The target is a virion structural protein, possibly a single domain of it: MNLATFQDAFNLLCGKLIGEGIHRKVFECRVRSDLVVKVEPEEDWRYFANVLEMRFWNDHEHYKKVADWLAPCEYLSPDGRILLQRRAAPITDRSMLPEQVPAFLSDLKPENFGLLDGRLVCLDYAMTIPNPATRLKKADWC
The binder is a nanobody, and its starting sequence is: QVQLVESGGGLVQAGGSLRLSCAASGSDISDDIMGWYRQAPGKQRELVAAISSSGRAGYADSVKGRFTLSRDNAKNTVYLQMNSLKPEDTAVYYCNVFTKRDYWGQGTQVTVSS

Computed backbone of the complex, before any changes:
């Protein structure tokens, strides 16, 4: 994909807004229904959310004890403002939540997780500690 | 596979300046996001500055206004200008390519004395 500007990438890729936080807006991906588009605002590039999330994915994508709990990242734009991540189904029933999770998952709000290919996956791991502990702990879901 | 070599560190008094360099080899980094991390003894490595392929830079709050990150794509190199240095800036500084898998090098030591 050869996108010359942020606005061209945004116009091509971003569909309906489906989430918003202090770091990023999350949109449906117009060209791939199995992806979401995470957009980081230009004026607030001090949290580095997209680059840190992509870095964490790249560091651990081949380590199943970590990667199986993450929604995979597929693309980071050269300007760092666009991140494509696999789209997971929302958690609508607390019975979907496991009793144990790896210790590196510390912000256990159900809205930060989803179901992807039968697995519970974390959707927002930009601020995860760089050396993730994989021992299972009791999950204290919010 | 890209290799990164950090240089330019040293000992400097508080209020002083240093310019760090990160030279890349083995791959062209012109289309990549580059960053500088630092790690003080006993602390986690933290990202302090990042620069996009077009040269737009962002900074952590702790260094904003004092550090300037730039790139020279013809030399396959990024630079971190560090001004108004404080003792809390003491750390080993590493550069990194966010869009590629790489290995952490030895870094370059920055020591700021009071």
């Amino acid at each position: 994909m050869n996108l010359a500007t942020f606005q061209d990438a945004f116009n091509l890729l971003c569909g309906k807004l489906i989430g918003e936080g202090i770091h990023r807006k999350v949109f449906e991906c117009r060209v791939r229904s199995d992806l979401v588009v995470k957009v980081e605002p230009e004026e607030d590039w001090r949290y580095f959310a997209n680059v840190l999330e992509m870095r964490f994915w790249n560091d651990h994508e081949h380590y199943k004890k970590v990667a199986d709990w993450l929604a995979p990242c597929e693309y980071l734009s050269p300007d760092g403002r666009i991140l494509l991540q696999r789209r997971a189904a929302p958690i609508t029933d607390r019975s979907m939540l496991p009793e144990q999770v790896p210790a590196f998952l510390s912000d256990l709000k159900p809205e930060n997780f989803g179901l992807l290919d039968g697995r519970l996956v974390c959707l927002d791991y930009a601020m995860t500690i760089p050396n993730p502990a994989t021992r299972l702990k009791k999950a204290d879901w919010c | 596979q890209v290799q990164l070599v950090e240089s330019g560190g040293g000992l400097v008094q508080a209020g002083g300046s240093l310019r760090l360099s990160c030279a890349a080899s083995g791959s062209d980094i012109s289309d990549d996001i580059m960053g500088w991390y630092r790690q003080a003894p006993g602390k986690q490595r933290e990202l302090v500055a990042a620069i996009s392929s077009s040269g737009r830079a962002g900074y952590a709050d702790s260094v904003k206004g004092r550090f300037t990150l730039s790139r020279d794509n013809a030399k396959n190199t990024v630079y971190l200008q560090m001004n108004s240095l404080k003792p809390e800036d003491t750390a080993v500084y590493y550069c990194n390519v966010f869009t590629k898998r790489d290995y952490w090098g030895q870094g370059t030591q920055v020591t700021v004395s009071s």
Every structure and every outcome described here is computed by a structure prediction model; nothing has been measured in an assay.

What happens if we take the starting design as the template and make three swaps, R56S in CDR2 with N96R and D102S in CDR3, counting residues straight along the chain? The variant is predicted to bind more weakly, so the template stays. In the template, R56 lies against the target's W45 and R81, and its side chain hydrogen-bonds to the backbone of D79. N96 hydrogen-bonds to the target's R55, which D102 only grazes. The model settles on no reliable placement for the variant, so its new contacts can't be read. One likely factor is charge: N96R brings a positive side chain towards R55, while D102S removes a negative one nearby.

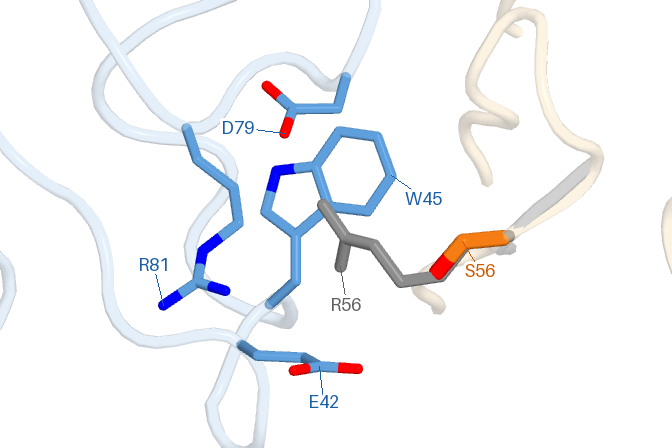
R56S, with the old side chain in gray, the new one in orange and the target's E42, W45, D79 and R81 in blue. Throughout, dashed lines are the polar contacts of just the one model drawn; a bond that most other predictions lack is treated as absent in the text.

Now leave those positions alone and try S53T and G58A in CDR2 with R101Y in CDR3. Does the template gain? No: predicted affinity decreases sharply, and none of the three is kept. S53 makes two kinds of hydrogen bond to the target's P78, one from its backbone and one from its side chain, both to P78's backbone. G58 sits lightly beside W45 and F48, and R101 forms a salt bridge with E61. No dependable pose shows what replaces these. A plausible reason is crowding at G58, where even a methyl group adds bulk that glycine doesn't have.

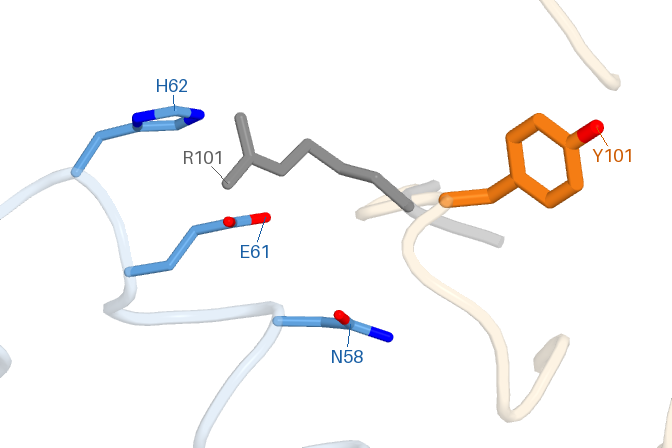
R101Y, shown with the target's N58, E61 and H62.

What if CDR2 alone changes, with S52Y, S53G and G58T together? This is predicted to be strongly deleterious, and the template is unchanged. S52 is a small residue resting on the target's W45 and D79. S53 holds P78, and S53G removes the side chain that makes one of its hydrogen bonds. The variant's own contacts remain unresolved. Size is the simplest inference: S52Y puts a large aromatic ring where a very small side chain had fitted.

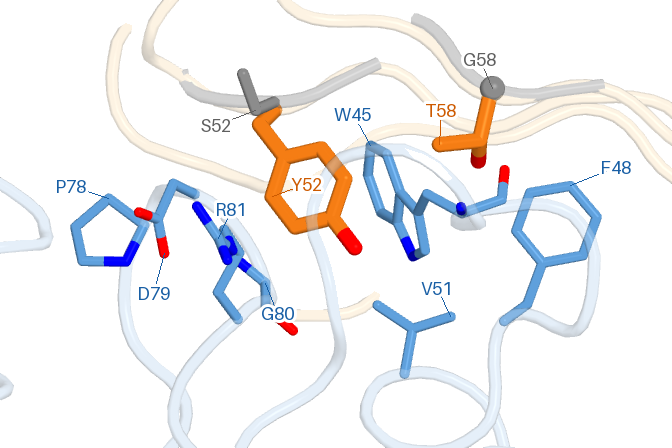
S52Y and G58T, shown with target residues including W45, F48, P78 and D79.

Consider next the greasy side chains: I33L in CDR1, with F98R and D102L in CDR3. How does the template take it? The combination is predicted to bind far more weakly and is dropped. I33 nestles among the target's V51, L76 and P78, and F98 also rests on V51. The model offers no trustworthy arrangement for the replacements. F98R probably hurts, since it trades a nonpolar ring for a positive charge against a nonpolar residue, though the variant can't separate it from its companions.

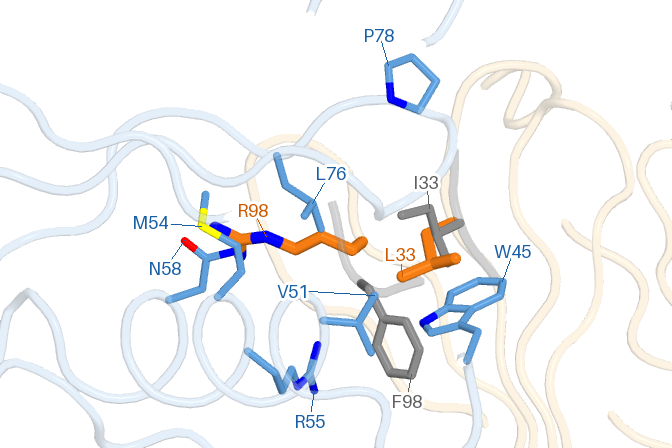
I33L and F98R, shown with target residues including V51, R55, L76 and P78.

Can smaller adjustments at some of the same places do something different? Take S52A and A57T in CDR2 with F98I in CDR3. This variant is predicted to bind more tightly, and all three swaps enter the template. Yet the contacts hardly move: A52 still rests on W45 and D79, T57 still grazes W45, and I98 still covers V51. Elsewhere, R101 loses its side-chain hydrogen bond to the backbone of N58. The listed contacts therefore don't explain the gain, and no single swap can claim it.

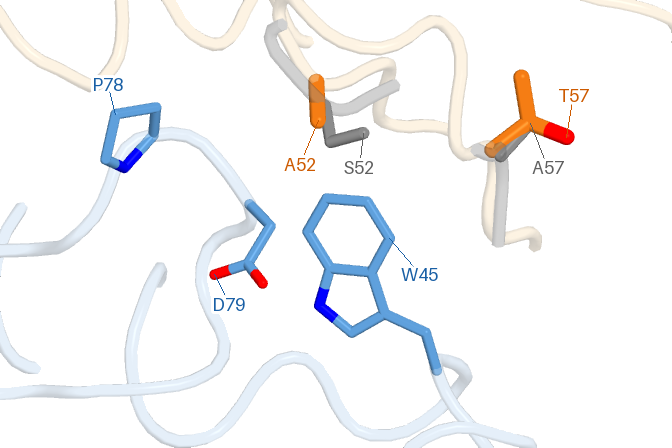
S52A and A57T, shown with the target's W45, P78 and D79.

With that template, what do A50I in CDR2 and V97S and R101W in CDR3 do? Predicted affinity decreases, so the template holds. A50 had touched W45 and F48; I50 touches F48 and V51 instead, and both I33 and A52 lose their hold on W45. S97 no longer makes the backbone hydrogen bond to R55 that V97 made. W101 gives up R101's salt bridge with E61 and its hydrogen bond to H62. S53 regains its side-chain bond to P78, but that doesn't offset the rest. Perhaps the bulkier I50 disturbs the packing around W45.

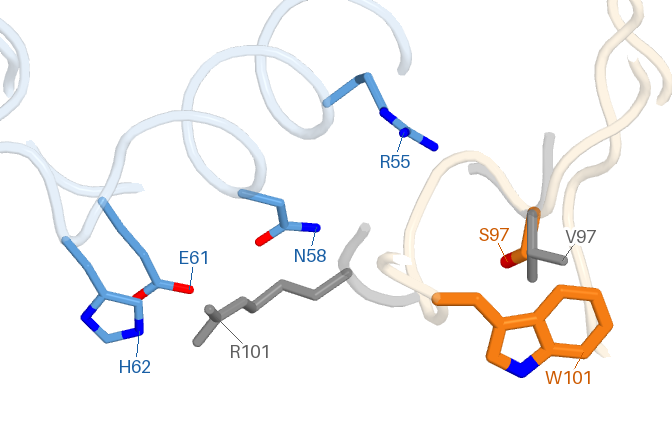
R101W and V97S, shown with the target's R55, N58, E61 and H62.

Is one positive residue as good as another? Test R56K in CDR2, together with R101T in CDR3. The pair is predicted to be very harmful, and R56 and R101 both remain in the template. There, R56's side chain hydrogen-bonds to the backbone of P41, E42 and D79 while lying against W45 and R81. R101 pairs with E61 and touches N58 and H62. No settled pose emerges for the variant. K56 keeps the charge, but lysine has fewer hydrogen-bonding groups than arginine, which may be why it can't stand in for R56 here.

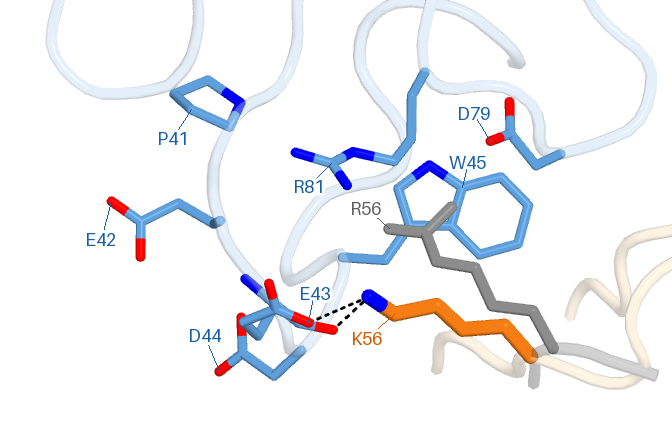
R56K, shown with target residues including P41, E42, W45, D79 and R81.

Suppose R56K returns in different company, with K100R and R101F in CDR3. Does the new company rescue it? It doesn't: the variant is predicted to bind far more weakly, and the template carries on. K100 reaches R55 through its backbone, so a change of side chain there need not break that bond directly. R101F does remove the charge facing E61. Again the model finds no firm placement. The loss would fit R56's several hydrogen bonds being hard for lysine to replace, but the CDR3 swaps could contribute too.

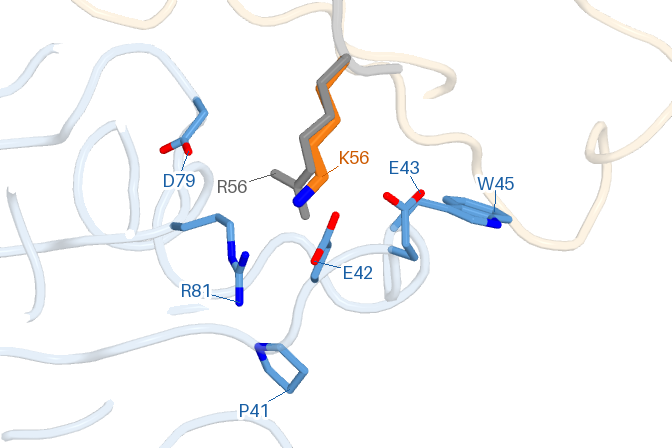
R56K, alongside K100R and R101F, shown with target residues including P41, E42, W45, D79 and R81.

What about A52S in CDR2, which restores the original serine, with I98V and R101P in CDR3? Predicted affinity decreases, and the template keeps A52, I98 and R101. This time the pose can be read. S52 still rests on W45 and D79, and V98 still covers V51. P101 touches R55 and N58 but can't form the salt bridge with E61. The binder's D61 also loses its salt bridge with the target's R46. There are gains, including a hydrogen bond from Y37 to R55 and contact between Q44 and N131. The lost charge pairs may outweigh them.

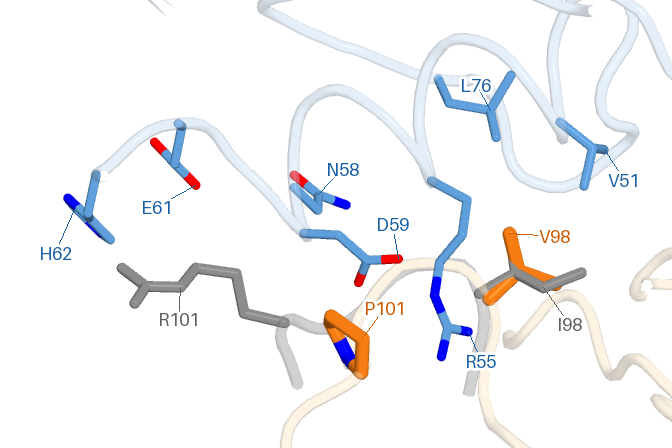
R101P and I98V, shown with target residues including V51, R55, N58 and E61.

Would leucine serve where isoleucine sits? Try I33L in CDR1 and I98L in CDR3, with R56N in CDR2. This is predicted to be severely deleterious, and the template doesn't change. I33 contacts W45, V51, L76 and P78, while I98 covers V51. Leucine is just as greasy but differently branched, and the model gives no stable view of how it would sit. The safer inference concerns R56N: asparagine is shorter and uncharged, so it probably can't cover the span that R56 does.

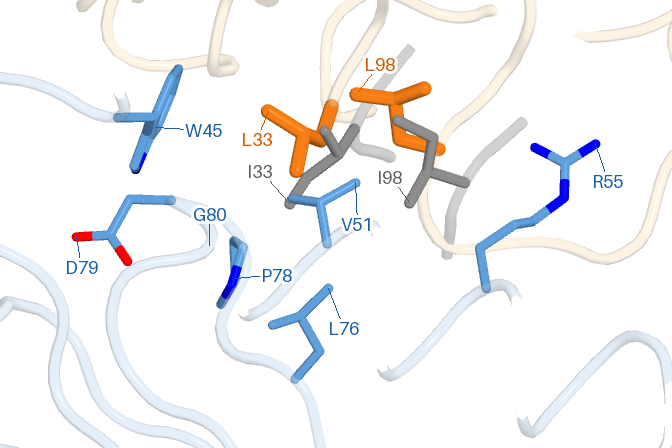
I33L and I98L, shown with target residues including W45, V51, L76 and P78.

How much room is there around G58 and T99? G58S in CDR2 and T99F in CDR3 probe both. Predicted affinity falls steeply, and both original residues stay in the template. Neither contributes much directly: G58 skims W45 and F48, and T99 skims L76. The replacements have no reliable pose. Since little contact is being given up, added bulk in a tight spot is the likelier trouble, although the pair doesn't show which position matters more.

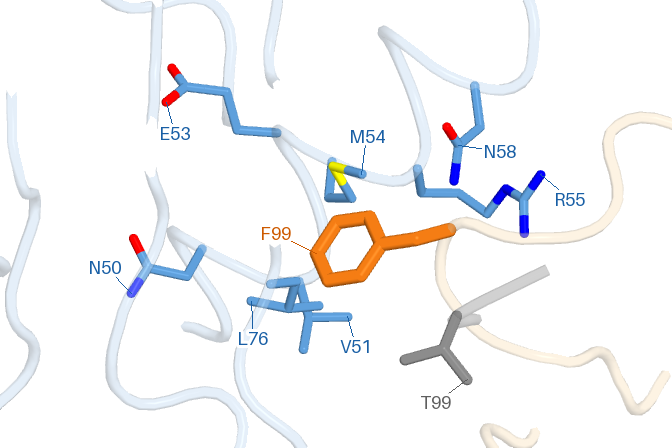
T99F, shown with target residues including V51, R55, N58 and L76.

Could CDR2 accept S53L, R56I and Y59E at once? The variant is predicted to bind much more weakly, and the template stands. S53 only brushes P78 in this template, whereas R56 is busy with the backbone of P41, E42 and D79. Y59 hydrogen-bonds to W45 backbone to backbone, so Y59E need not remove that bond directly. The variant's contacts are left undetermined. The clearest likely loss is at R56I, because isoleucine's side chain can't form hydrogen bonds at all.

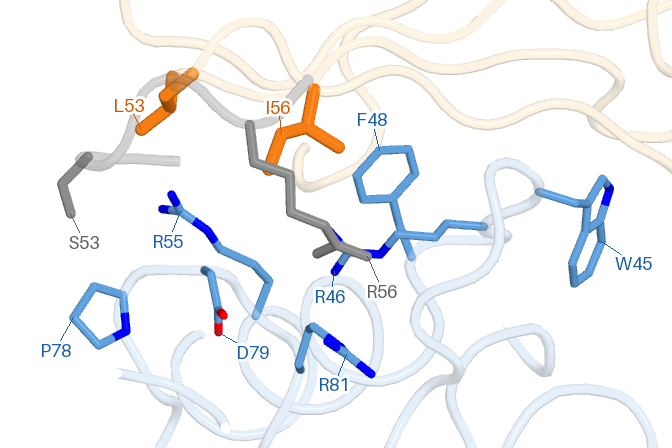
R56I and S53L, shown with target residues including W45, F48, P78, D79 and R81.

Do residues that don't touch the target matter? D28T and M34V, both in CDR1, ask exactly that. Together they are predicted to be beneficial, and both join the template. Neither position has a lasting contact with the target before or after. The visible changes lie elsewhere: the backbone of the binder's R45 hydrogen-bonds to the target's T128, and the binder's K64 forms a salt bridge with D44. That new pairing of opposite charges may help, but the contacts don't show how the CDR1 swaps bring it about.

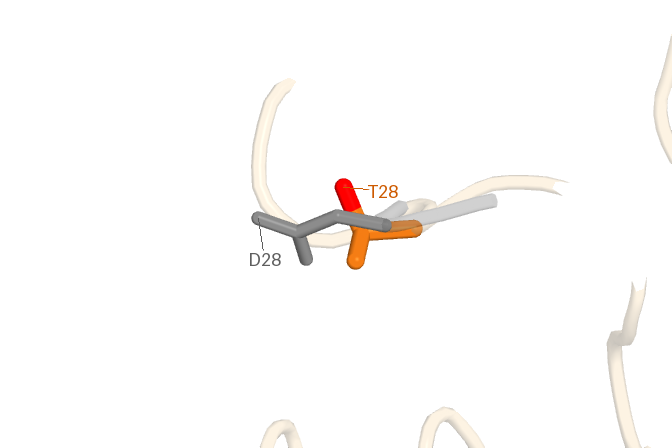
D28T in CDR1, with no target residue close enough to be drawn.

What if CDR2 is made greasier, with S53A, G58L and Y59L? This is predicted to be highly harmful, and the template is retained. S53A removes the hydroxyl group from a residue beside P78, and Y59L changes the side chain of a residue whose own bond to W45 runs through its backbone. No convincing pose is available to show the result. G58L again suggests crowding, as leucine is far larger than glycine and W45 and F48 are close by.

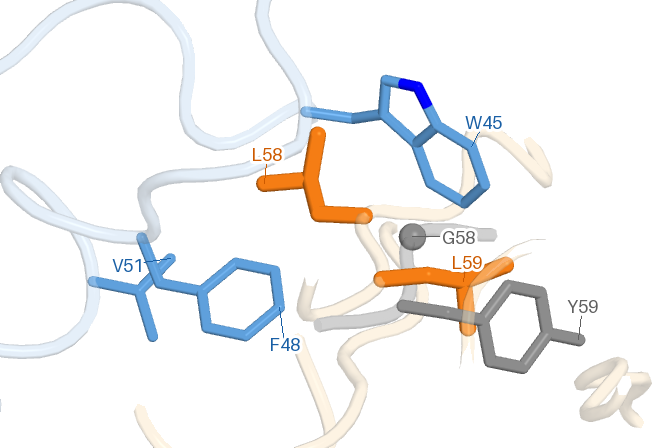
G58L and Y59L, shown with the target's W45, F48 and V51.

Finally, what do D32L in CDR1 and T99Q and R101P in CDR3 do to the template? The variant is predicted to bind far more tightly, and all three swaps are carried forward. L32, like D32, has no steady target contact. Q99 gives up T99's packing on L76 and only skims N58. R101 had already been reduced to grazing contacts in this template, so P101 gives up little by touching nothing. Meanwhile Q44 now packs on I129 and P130, and S53 packs on P78. This added packing may account for part of the gain, but the three swaps can't be separated.

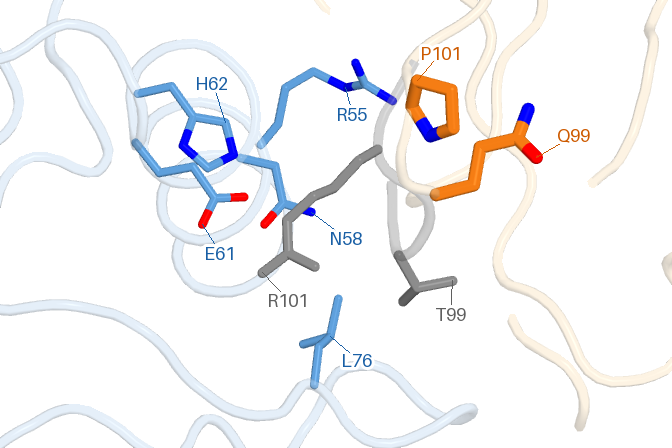
R101P and T99Q, shown with the target's R55, N58, E61, H62 and L76.

That last variant is the best design overall, and it is predicted to bind far more tightly than the starting design: QVQLVESGGGLVQAGGSLRLSCAASGSTISDLIVGWYRQAPGKQRELVAAIASSGRTGYADSVKGRFTLSRDNAKNTVYLQMNSLKPEDTAVYYCNVIQKPDYWGQGTQVTVSS

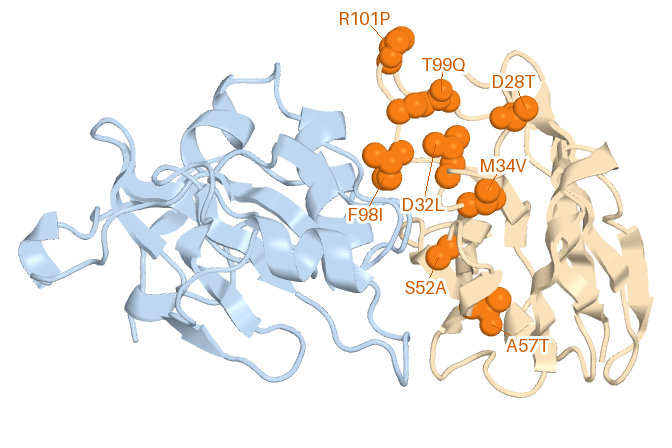
The whole final complex, with the target in pale blue, the binder in pale orange and the side chains that differ from the start as orange spheres.

So what does this target want from a binder, as far as the predictions can say? Around W45, they favor a CDR2 that combines small residues with one long, versatile side chain. R56 is that side chain: in the final design it hydrogen-bonds to the backbone of E42 and D79 and lies against W45. Every variant replacing it, whether with S, K, N or I, fares worse, though always alongside other swaps. Position 58 appears to want glycine, since A, T, S and L all appear in variants that do far worse. Position 52 favors something small: alanine appears in a gain, the return to serine in a loss and tyrosine in a steep loss. A50 also looks better left small.

S53 is worth keeping for its paired hydrogen bonds to P78, as no variant that changes it improves. I33 suits the nonpolar patch of V51, L76 and P78, and both variants carrying leucine there do far worse. At position 98, the predictions favor isoleucine and give no support to arginine, valine or leucine, again with other swaps present.

Around R55, the final design offers N96, the backbone of V97, and D102, whose negative charge forms a salt bridge. Adding positive charge there looks unwise. Nearby, K100 pairs with E61, while D61 and K64 in the framework pair with R46 and D44. Position 101 depends on its setting: proline accompanies a loss while R101 is still bonded to E61, and a large gain once that contact has faded. The broad lesson is to match charges, keep CDR2 small beside W45 and F48, protect R56, and treat credit for any single swap as provisional.